Editing a nanobody against a lipid transfer protein

The target is putative StAR-related lipid transfer protein 10 from Monocercomonoides exilis.

Target sequence: MLASKSIKMSKEQVSTFPNADELLDRMRKMSEDESLWKKSKTDSGVDIFEGKVSTKYRQFRGVGYVDQPLATMVSVVKDAEKRKQWNEQMMGNEVVEDISEHVKVIHSKFNGGAASNRDFCVFYTDHLSDTEYIDAQTSIIHEKCPVMKGFVRATCLISGTRMIAESPTRTKVFYLGQVDLGGMVPSFVANIVNMKQPLCIARMRDFAMKDAASSSSVPSSASTSPQEEKQNEEK

Starting nanobody, numbered sequentially rather than by an antibody scheme: QVQLQESGGGLVQAGGSLRLSCKASGILLELSETTWYRQAPGKERELVALIRGEFTTQTVDSVKGRFTISRDNVQNTVYLEMNNLKPEDTAVYYCNAKPFGTDAEYWGQGTQVTVSS

The two are predicted to dock like this:
Amino acid sequence: MLASKSIKMSKEQVSTFPNADELLDRMRKMSEDESLWKKSKTDSGVDIFEGKVSTKYRQFRGVGYVDQPLATMVSVVKDAEKRKQWNEQMMGNEVVEDISEHVKVIHSKFNGGAASNRDFCVFYTDHLSDTEYIDAQTSIIHEKCPVMKGFVRATCLISGTRMIAESPTRTKVFYLGQVDLGGMVPSFVANIVNMKQPLCIARMRDFAMKDAASSSSVPSSASTSPQEEKQNEEK
Amino acid sequence: QVQLQESGGGLVQAGGSLRLSCKASGILLELSETTWYRQAPGKERELVALIRGEFTTQTVDSVKGRFTISRDNVQNTVYLEMNNLKPEDTAVYYCNAKPFGTDAEYWGQGTQVTVSS
């Protein structure tokens, strides 16, 4: 039984999806277009930007560097067990439709802190080349991802991670989003999202440096050589 | 105040076409999620199509390839182009808008579409 509203989208059958290549192209262009962003500060080695045009939705971009190869950073971002360790606000992340290896519909749940918890239903796509990893996601309606009690359905206009091999041992990382948190959100919470979300780059970096140290004893077939990176790690 | 005004409904023969319009005042549809819903007699209101931002449009399976949603930012109007109409498309069509960054939700009064065989 639905609680109060007579309008419900829980049984909608959606037959169209965003274009994956266009979404990736938009993400790539936004990461590079300095005319969209105004630098706010540098924190924990991450340059933090907000949207140059004031909007009621949240706009943020982080830019940072990690002294690890691209392949290592791709593992840090894509491996679900690793992601749980550095993304502490995530309560759940479920693939609700597996369209292809690189295109999925994902239901993500996040701890709201002082505000109500949030969830997202997103169309997700990624692409990897020798020199670039990029992912992008945007909110969609999906029959297997109805609104649910206990969560405010947030809207991701676009968000993603872009990583570029600066050298064989160094990766440049962009993380950006345009996100409508939904519901009643105090301005100080919204400001925290703008300033704190880009710091996920620092958490990725710190995890990657720690993980490289821990994985020196693992089988080698899927990983870069950790011996050079171990010599550069702090005690 | 915020108003959504639908127009373009009417009676049409099966196979025909209509274009519905949802003109807004008091909010900008380019900064909103805009959704067309429809409700046939005795049925729950169901999503037909939505438009959000620059790249996101979605339609439901029953209207795929026949209906197209679009937005004119200058006229502050969202359209639903309905082609190859079928008797099962008969319903009241409602425009819904949710401005980004708010918890506001606005509805139009609806426009009747009747498709005769």

Every structure and every gain or loss in binding below is a computational prediction, unconfirmed by experiment.

Problem 1. How does T56V+K98R+F100Y compare with the starting nanobody?

Solution. It is predicted to improve binding and becomes the incumbent, the design on which new edits are made. In the binder's CDR2 loop, Thr56 hydrogen-bonds to target Thr138, whereas Val56 packs against target Thr138 and Ile140, a surface that plausibly suits a nonpolar side chain. In CDR3, Arg98 grazes target Ile7 where lysine has no lasting contact, and Tyr100 keeps phenylalanine's packing against target Tyr57 and Leu157. The backbone of binder Thr57 gains a hydrogen bond to target Thr16, though some packing is lost elsewhere. No single edit can take the credit.

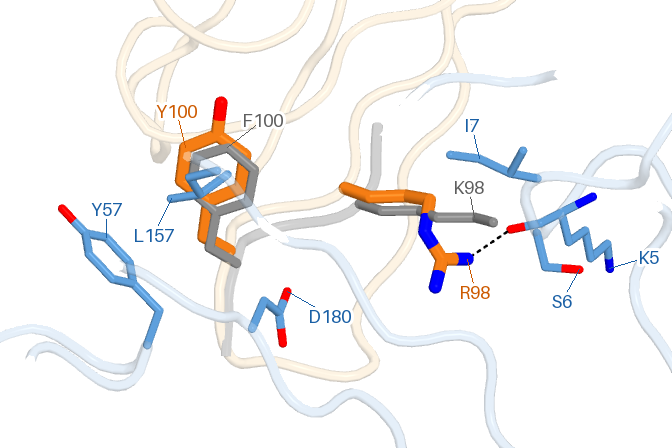
F100Y and K98R near target Ile7, Tyr57 and Leu157, with old side chains gray, new ones orange and target residues blue. These views use one predicted model apiece and draw its polar contacts as dashes; the description keeps to bonds found in a majority of the models.

Problem 2. What does E54W+G101Y do to the incumbent?

Solution. The pair is expected to hurt binding badly. In the incumbent, Glu54 brushes target Arg26 and the backbone of Gly101 hydrogen-bonds to target Asp180. With bulky rings at both positions, the candidate cannot be placed reliably on the target, so its contacts offer no explanation.

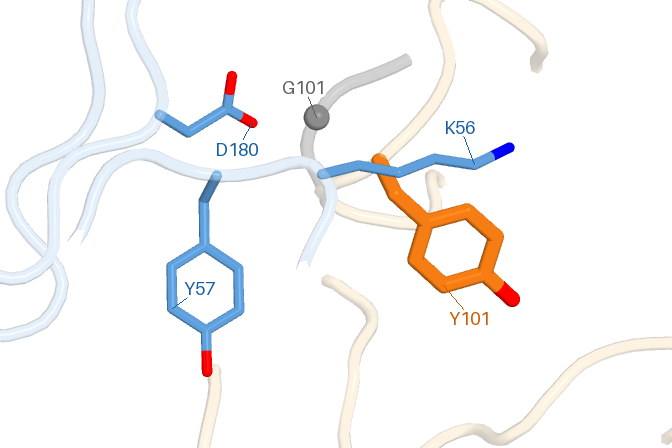
G101Y laid onto the incumbent's pose, beside target Lys56, Tyr57 and Asp180.

Problem 3. How does the candidate F55W+T59S+D103G fare?

Solution. It comes out far behind in the prediction and docks differently. Binder Trp55 keeps phenylalanine's contacts with target Leu23 and Arg26 and adds target Thr138 and Ile158. However, the backbone hydrogen bonds from binder Thr59 to target Ser15 and Thr16 vanish with serine, and binder position 103 trades a faint contact with target Met184 for one with Val147. Extra packing apparently cannot make up for the lost backbone pairing.

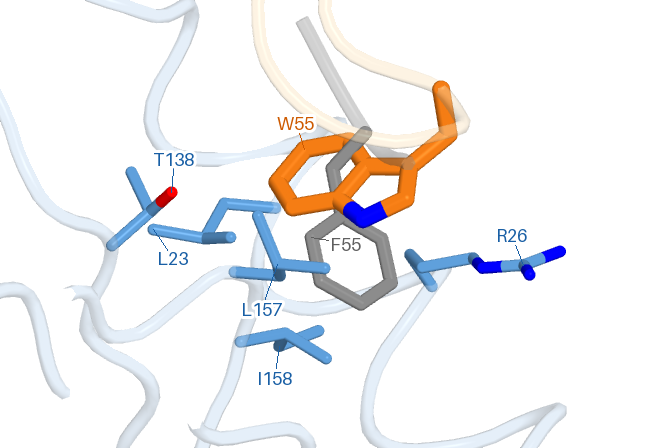
F55W near target Leu23, Arg26, Thr138 and Ile158, with the old binder laid onto the new pose.

Problem 4. What happens with G101Y alone?

Solution. The modelled interaction gets much weaker. The backbone bond from binder Gly101 to target Asp180 is lost, and the tyrosine only skims target Ser54 and Thr55. The binder shifts, and its Thr59 lets go of target Ser15 and Thr16. Glycine probably permits a close approach or loop shape that tyrosine cannot.

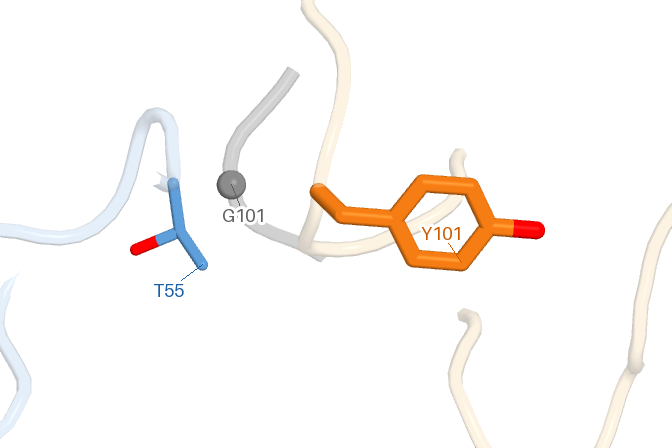
G101Y near target Thr55, with the old binder laid onto the new pose.

Problem 5. What is the effect of V56K in CDR2?

Solution. It is predicted to destabilize the complex severely. Binder Val56 rests against target Thr138 and Ile140, while the lysine candidate finds no trustworthy placement. A likely reason is the cost of burying a long, charged side chain against this largely nonpolar patch.

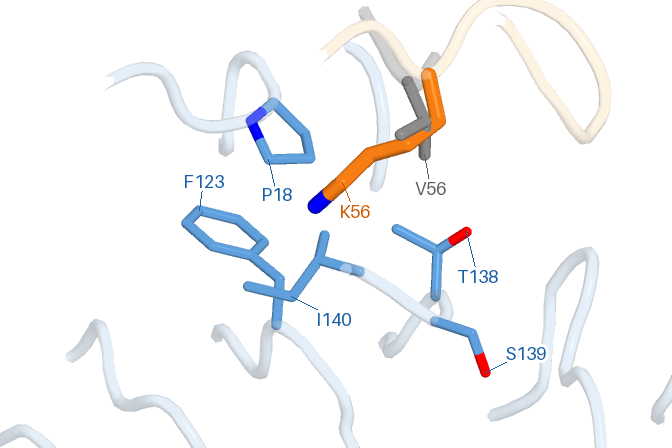
V56K laid onto the incumbent's pose, near target Pro18, Phe123, Thr138 and Ile140.

Problem 6. Where does Q58D+T59N+R98G stand against the incumbent?

Solution. It falls far behind in the prediction, with no dependable binding geometry. In the incumbent, Gln58 packs against target Val14, Ile140 and Ile141 and hydrogen-bonds to the Ile141 backbone. Binder Thr59 pairs with target Ser15, while binder Arg98 only grazes target Ile7. Aspartate is shorter than glutamine, charged and unable to donate a side-chain hydrogen bond, which makes Q58D a plausible, though unisolated, cause.

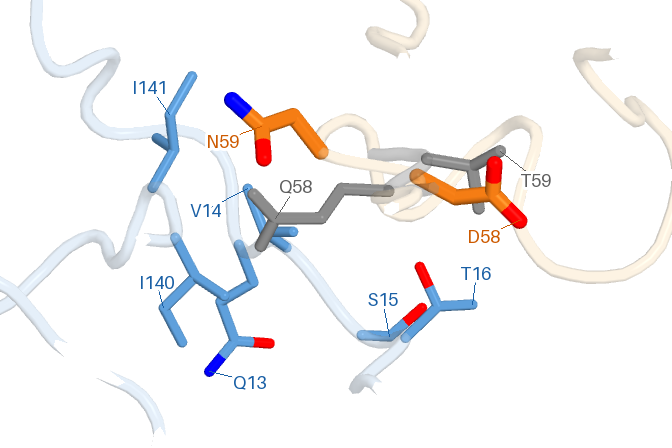
Q58D and T59N laid onto the incumbent's pose, near target Val14, Ser15, Ile140 and Ile141.

Problem 7. How does L50V affect the complex?

Solution. This edit is predicted to impair binding. Binder Val50 still touches target Ile141, as leucine does, but binder Val56 loses its packing against target Thr138. The shorter, beta-branched side chain may fill the space less well and let CDR2 settle differently.

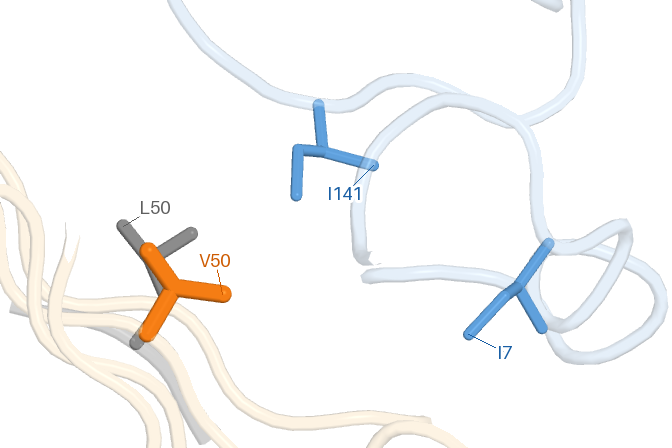
L50V with target Ile7 and Ile141.

Problem 8. What comes of E33V+Y100Q+E105D?

Solution. The modelled interaction weakens. Binder position 33, in CDR1, has no persistent contact either way. Binder Gln100 still lies against target Tyr57 and Leu157, but presumably offers them less nonpolar surface than a ring. Shortening binder Glu105 exchanges packing against target Lys5 for a light touch on Ser6. CDR2 contacts also rearrange, so the cause remains open.

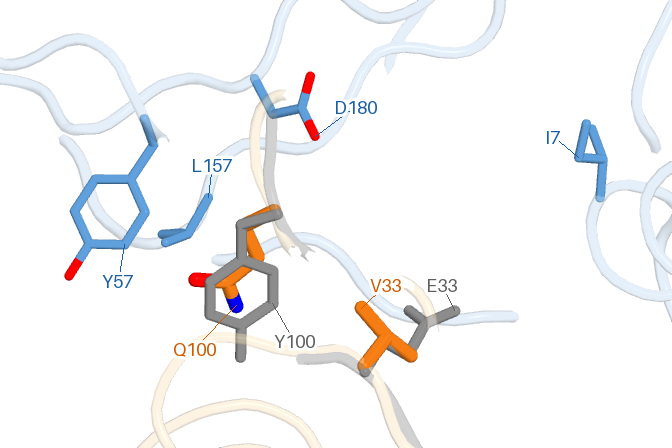
Y100Q and E33V with target Ile7, Tyr57, Leu157 and Asp180.

Problem 9. How does the prediction respond to F55I+T59E?

Solution. Binding is expected to suffer greatly. Binder Phe55 lies against target Leu23 and Arg26, and binder Thr59 bonds to target Ser15 and Thr16. The candidate adopts another pose, in which neither replacement holds a contact. Losing the flat ring against the target's helix may matter, but either edit could be responsible.

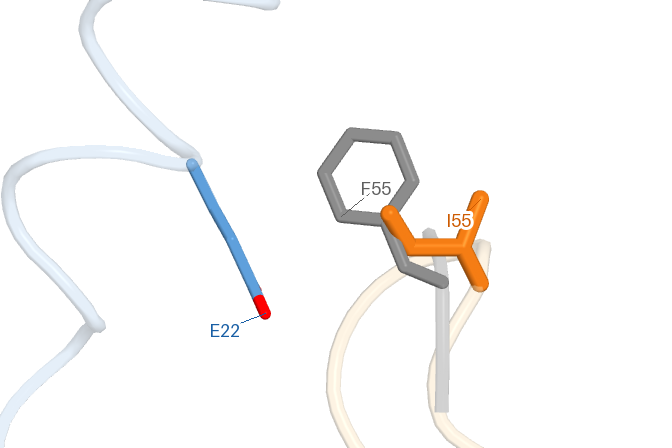
F55I near target Glu22, with the old binder laid onto the new pose.

Problem 10. What does L31E in CDR1 do?

Solution. It is predicted to stabilize the complex and joins the incumbent. Neither leucine nor glutamate keeps a contact with the target here. The gains appear in the framework: binder Glu44 forms a salt bridge with target Lys11, and the backbones of binder Asp61 and Ser62 hydrogen-bond to target Glu12. The effect seems indirect, and the contacts do not show how it arises.

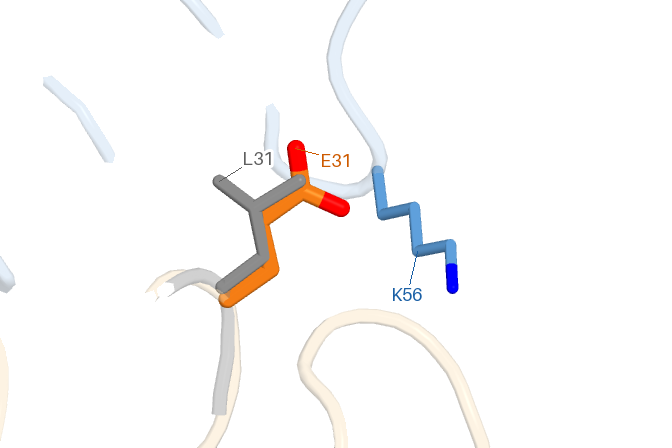
L31E with target Lys56.

Problem 11. How does R52Y+A104D compare with this incumbent?

Solution. It is predicted to impair binding sharply. Like arginine, binder Tyr52 hydrogen-bonds to the backbone of target Ser139 and packs against target Ser139, Thr155 and Leu157. It even removes a positive charge from beside target Lys8. Binder position 104 has no regular partner before or after. Binder Val56 does lose target Ile140, but the contacts hardly account for so large a drop.

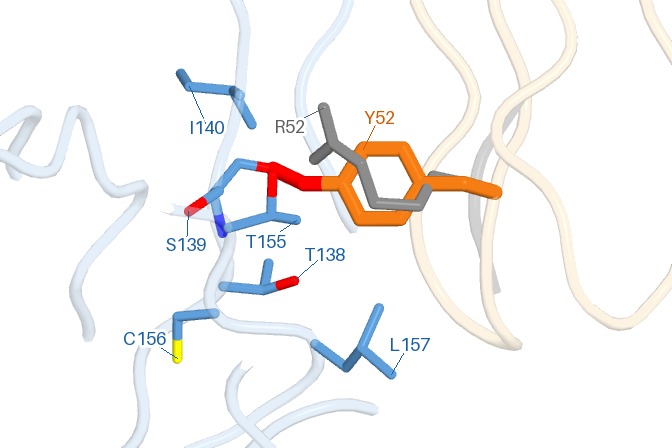
R52Y with target Ser139, Thr155 and Leu157.

Problem 12. What is the outcome of R98Y+Y100H+A104D?

Solution. Predicted binding is about unchanged, and the incumbent stays. Binder His100 keeps a ring against target Tyr57 and Leu157, and binder Tyr98, like arginine, only brushes target Lys5. Binder Glu105 gains packing on that lysine, while binder Val56 again loses target Ile140. Since A104D is tolerated here, R52Y becomes the likelier cause of the previous result.

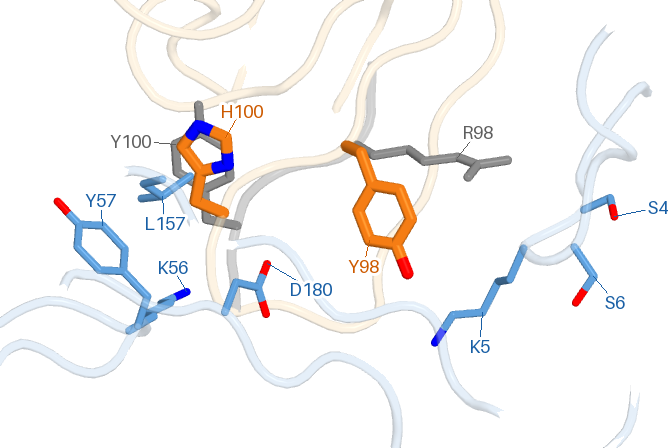
Y100H and R98Y with target Lys5, Tyr57 and Leu157.

Problem 13. What follows from T59K+D103S?

Solution. The candidate comes out roughly level in the prediction and is not carried forward. Binder Lys59 loses threonine's bond to target Thr16 but keeps the backbone pairing with Ser15, suggesting that this pairing matters more than the side chain. Binder Ser103 gives up only faint contacts with target Gly183 and Met184. The salt bridge to target Lys11 also disappears, so it seems dispensable.

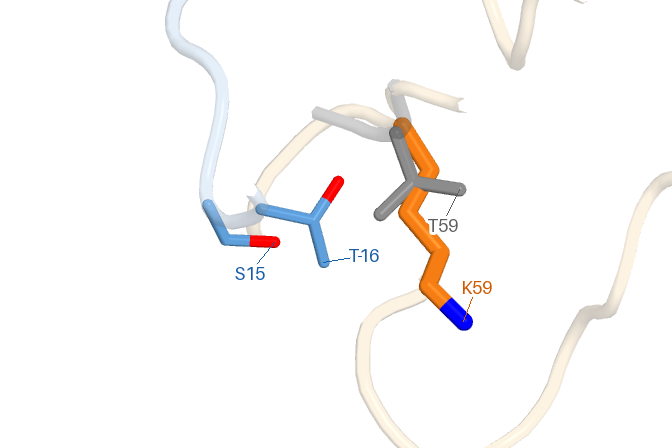
T59K with target Ser15 and Thr16.

Problem 14. How does Y100K in CDR3 fare?

Solution. A large loss of binding is predicted. Binder Tyr100 spans target Tyr57 and Leu157, whereas lysine keeps only Tyr57. Framework links from binder Glu44 to target Lys11 and from binder Asp61 to target Glu12 also go. This patch appears to prefer a ring: phenylalanine, tyrosine and histidine are accommodated, while candidates with glutamine or lysine fall behind.

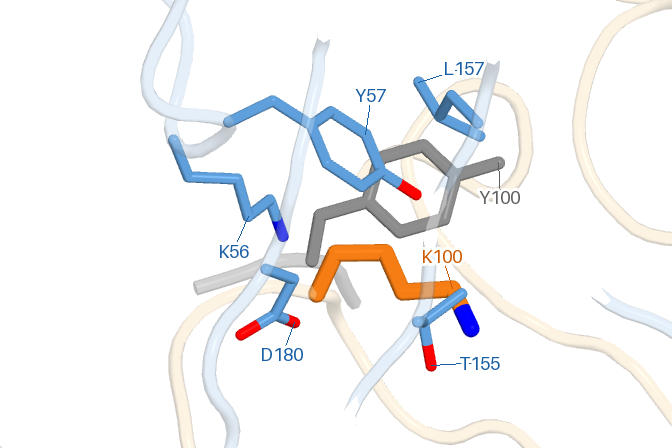
Y100K with target Lys56, Tyr57 and Leu157.

Problem 15. What does Q58W change?

Solution. It is expected to destabilize the complex greatly. Binder Gln58 fits among target Val14, Ile140 and Ile141 and bonds to the Ile141 backbone. Tryptophan retains only the packing against Ile141, and as the pose shifts, binder Leu50 loses that same residue. The large ring probably cannot fit where the slender amide does.

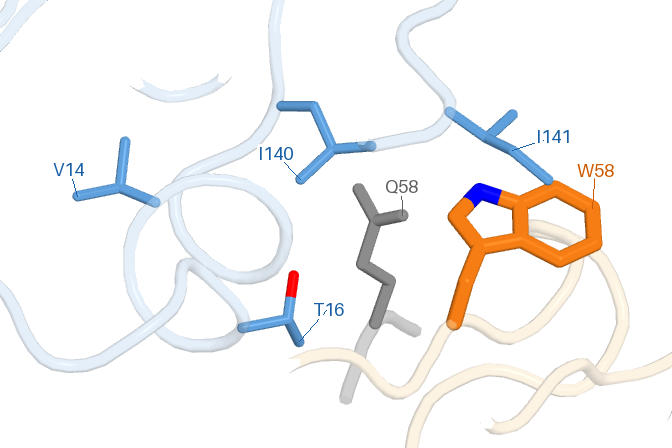
Q58W with target Val14, Thr16, Ile140 and Ile141.

Problem 16. Where does L50Y+A104R stand?

Solution. It comes out ahead in the prediction and becomes the incumbent. Binder Tyr50 keeps leucine's contact with target Ile141, and binder position 104 still has no lasting partner. Binder Arg52 gains hydrogen bonds to target Thr138 and the Cys156 backbone, and binder Phe55 reaches target Glu22, while some CDR2 packing on target Thr138, Leu157 and Ile158 is lost. Better filling at position 50 would agree with the valine result, but A104R may also contribute.

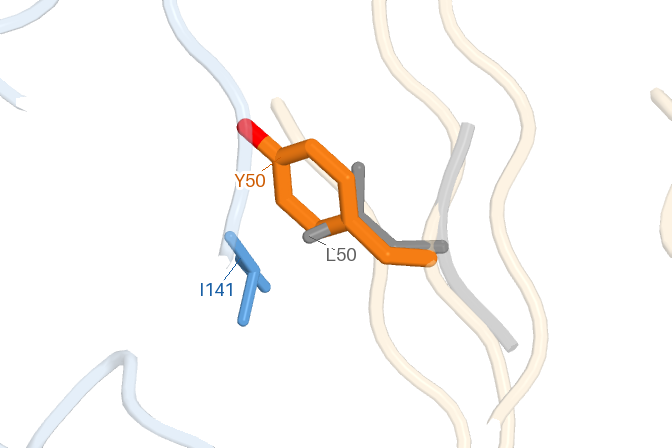
L50Y with target Ile141.

Problem 17. What happens with E33T in CDR1?

Solution. The modelled interaction becomes far weaker. Binder Glu33 merely grazes target Thr155, and threonine holds no contact. Farther away, binder Leu47 and Gln58 lose packing against target Ile141 and the salt bridge to target Lys11 breaks, although binder Tyr50 gains a bond to the Ile141 backbone. Glutamate may help position its neighbours, since its own contact is too slight to explain the loss.

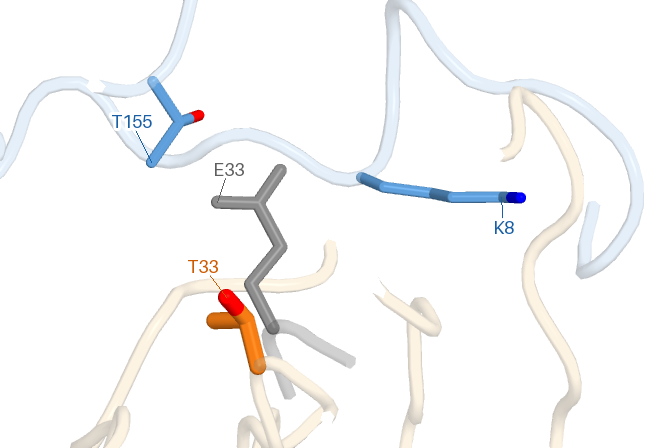
E33T with target Lys8 and Thr155.

The best design overall carries L31E+L50Y+T56V+K98R+F100Y+A104R. It is predicted to bind far better than the start, and its interface is modelled with confidence.

Final sequence: QVQLQESGGGLVQAGGSLRLSCKASGILLEESETTWYRQAPGKERELVAYIRGEFVTQTVDSVKGRFTISRDNVQNTVYLEMNNLKPEDTAVYYCNARPYGTDREYWGQGTQVTVSS

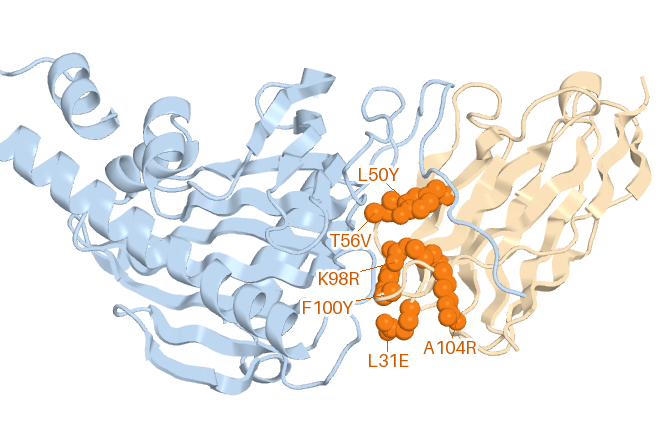
The final complex, with the target pale blue, the binder pale orange and side chains that differ from the start as orange spheres.

The predictions favor a binder that holds this target mainly through CDR2. They favor a large side chain such as tyrosine at binder position 50 against target Ile141, arginine at 52 bonding to the target's strands, and phenylalanine at 55 against target Glu22 and Arg26, with binder Glu54 forming a salt bridge to that arginine. Position 56 suits a small, uncharged residue, and 58 suits glutamine, which both packs and hydrogen-bonds. The binder backbone from 59 to 62 should stay bonded to the target loop from Glu12 to Ser15.

In CDR3, the predictions favor a ring at 100 against target Tyr57 and Leu157, and glycine at 101 beside target Asp180. Binder Arg98 forms a salt bridge with that aspartate in the final model, though positions 98, 103 and 104 appear more tolerant. They also favor glutamate at binder positions 31 and 33, despite little direct contact. They argue against lysine at 56 or 100, bulky rings at 58 or 101, a smaller side chain at 50, and edits that gain local packing at the cost of the backbone pairing with target Ser15.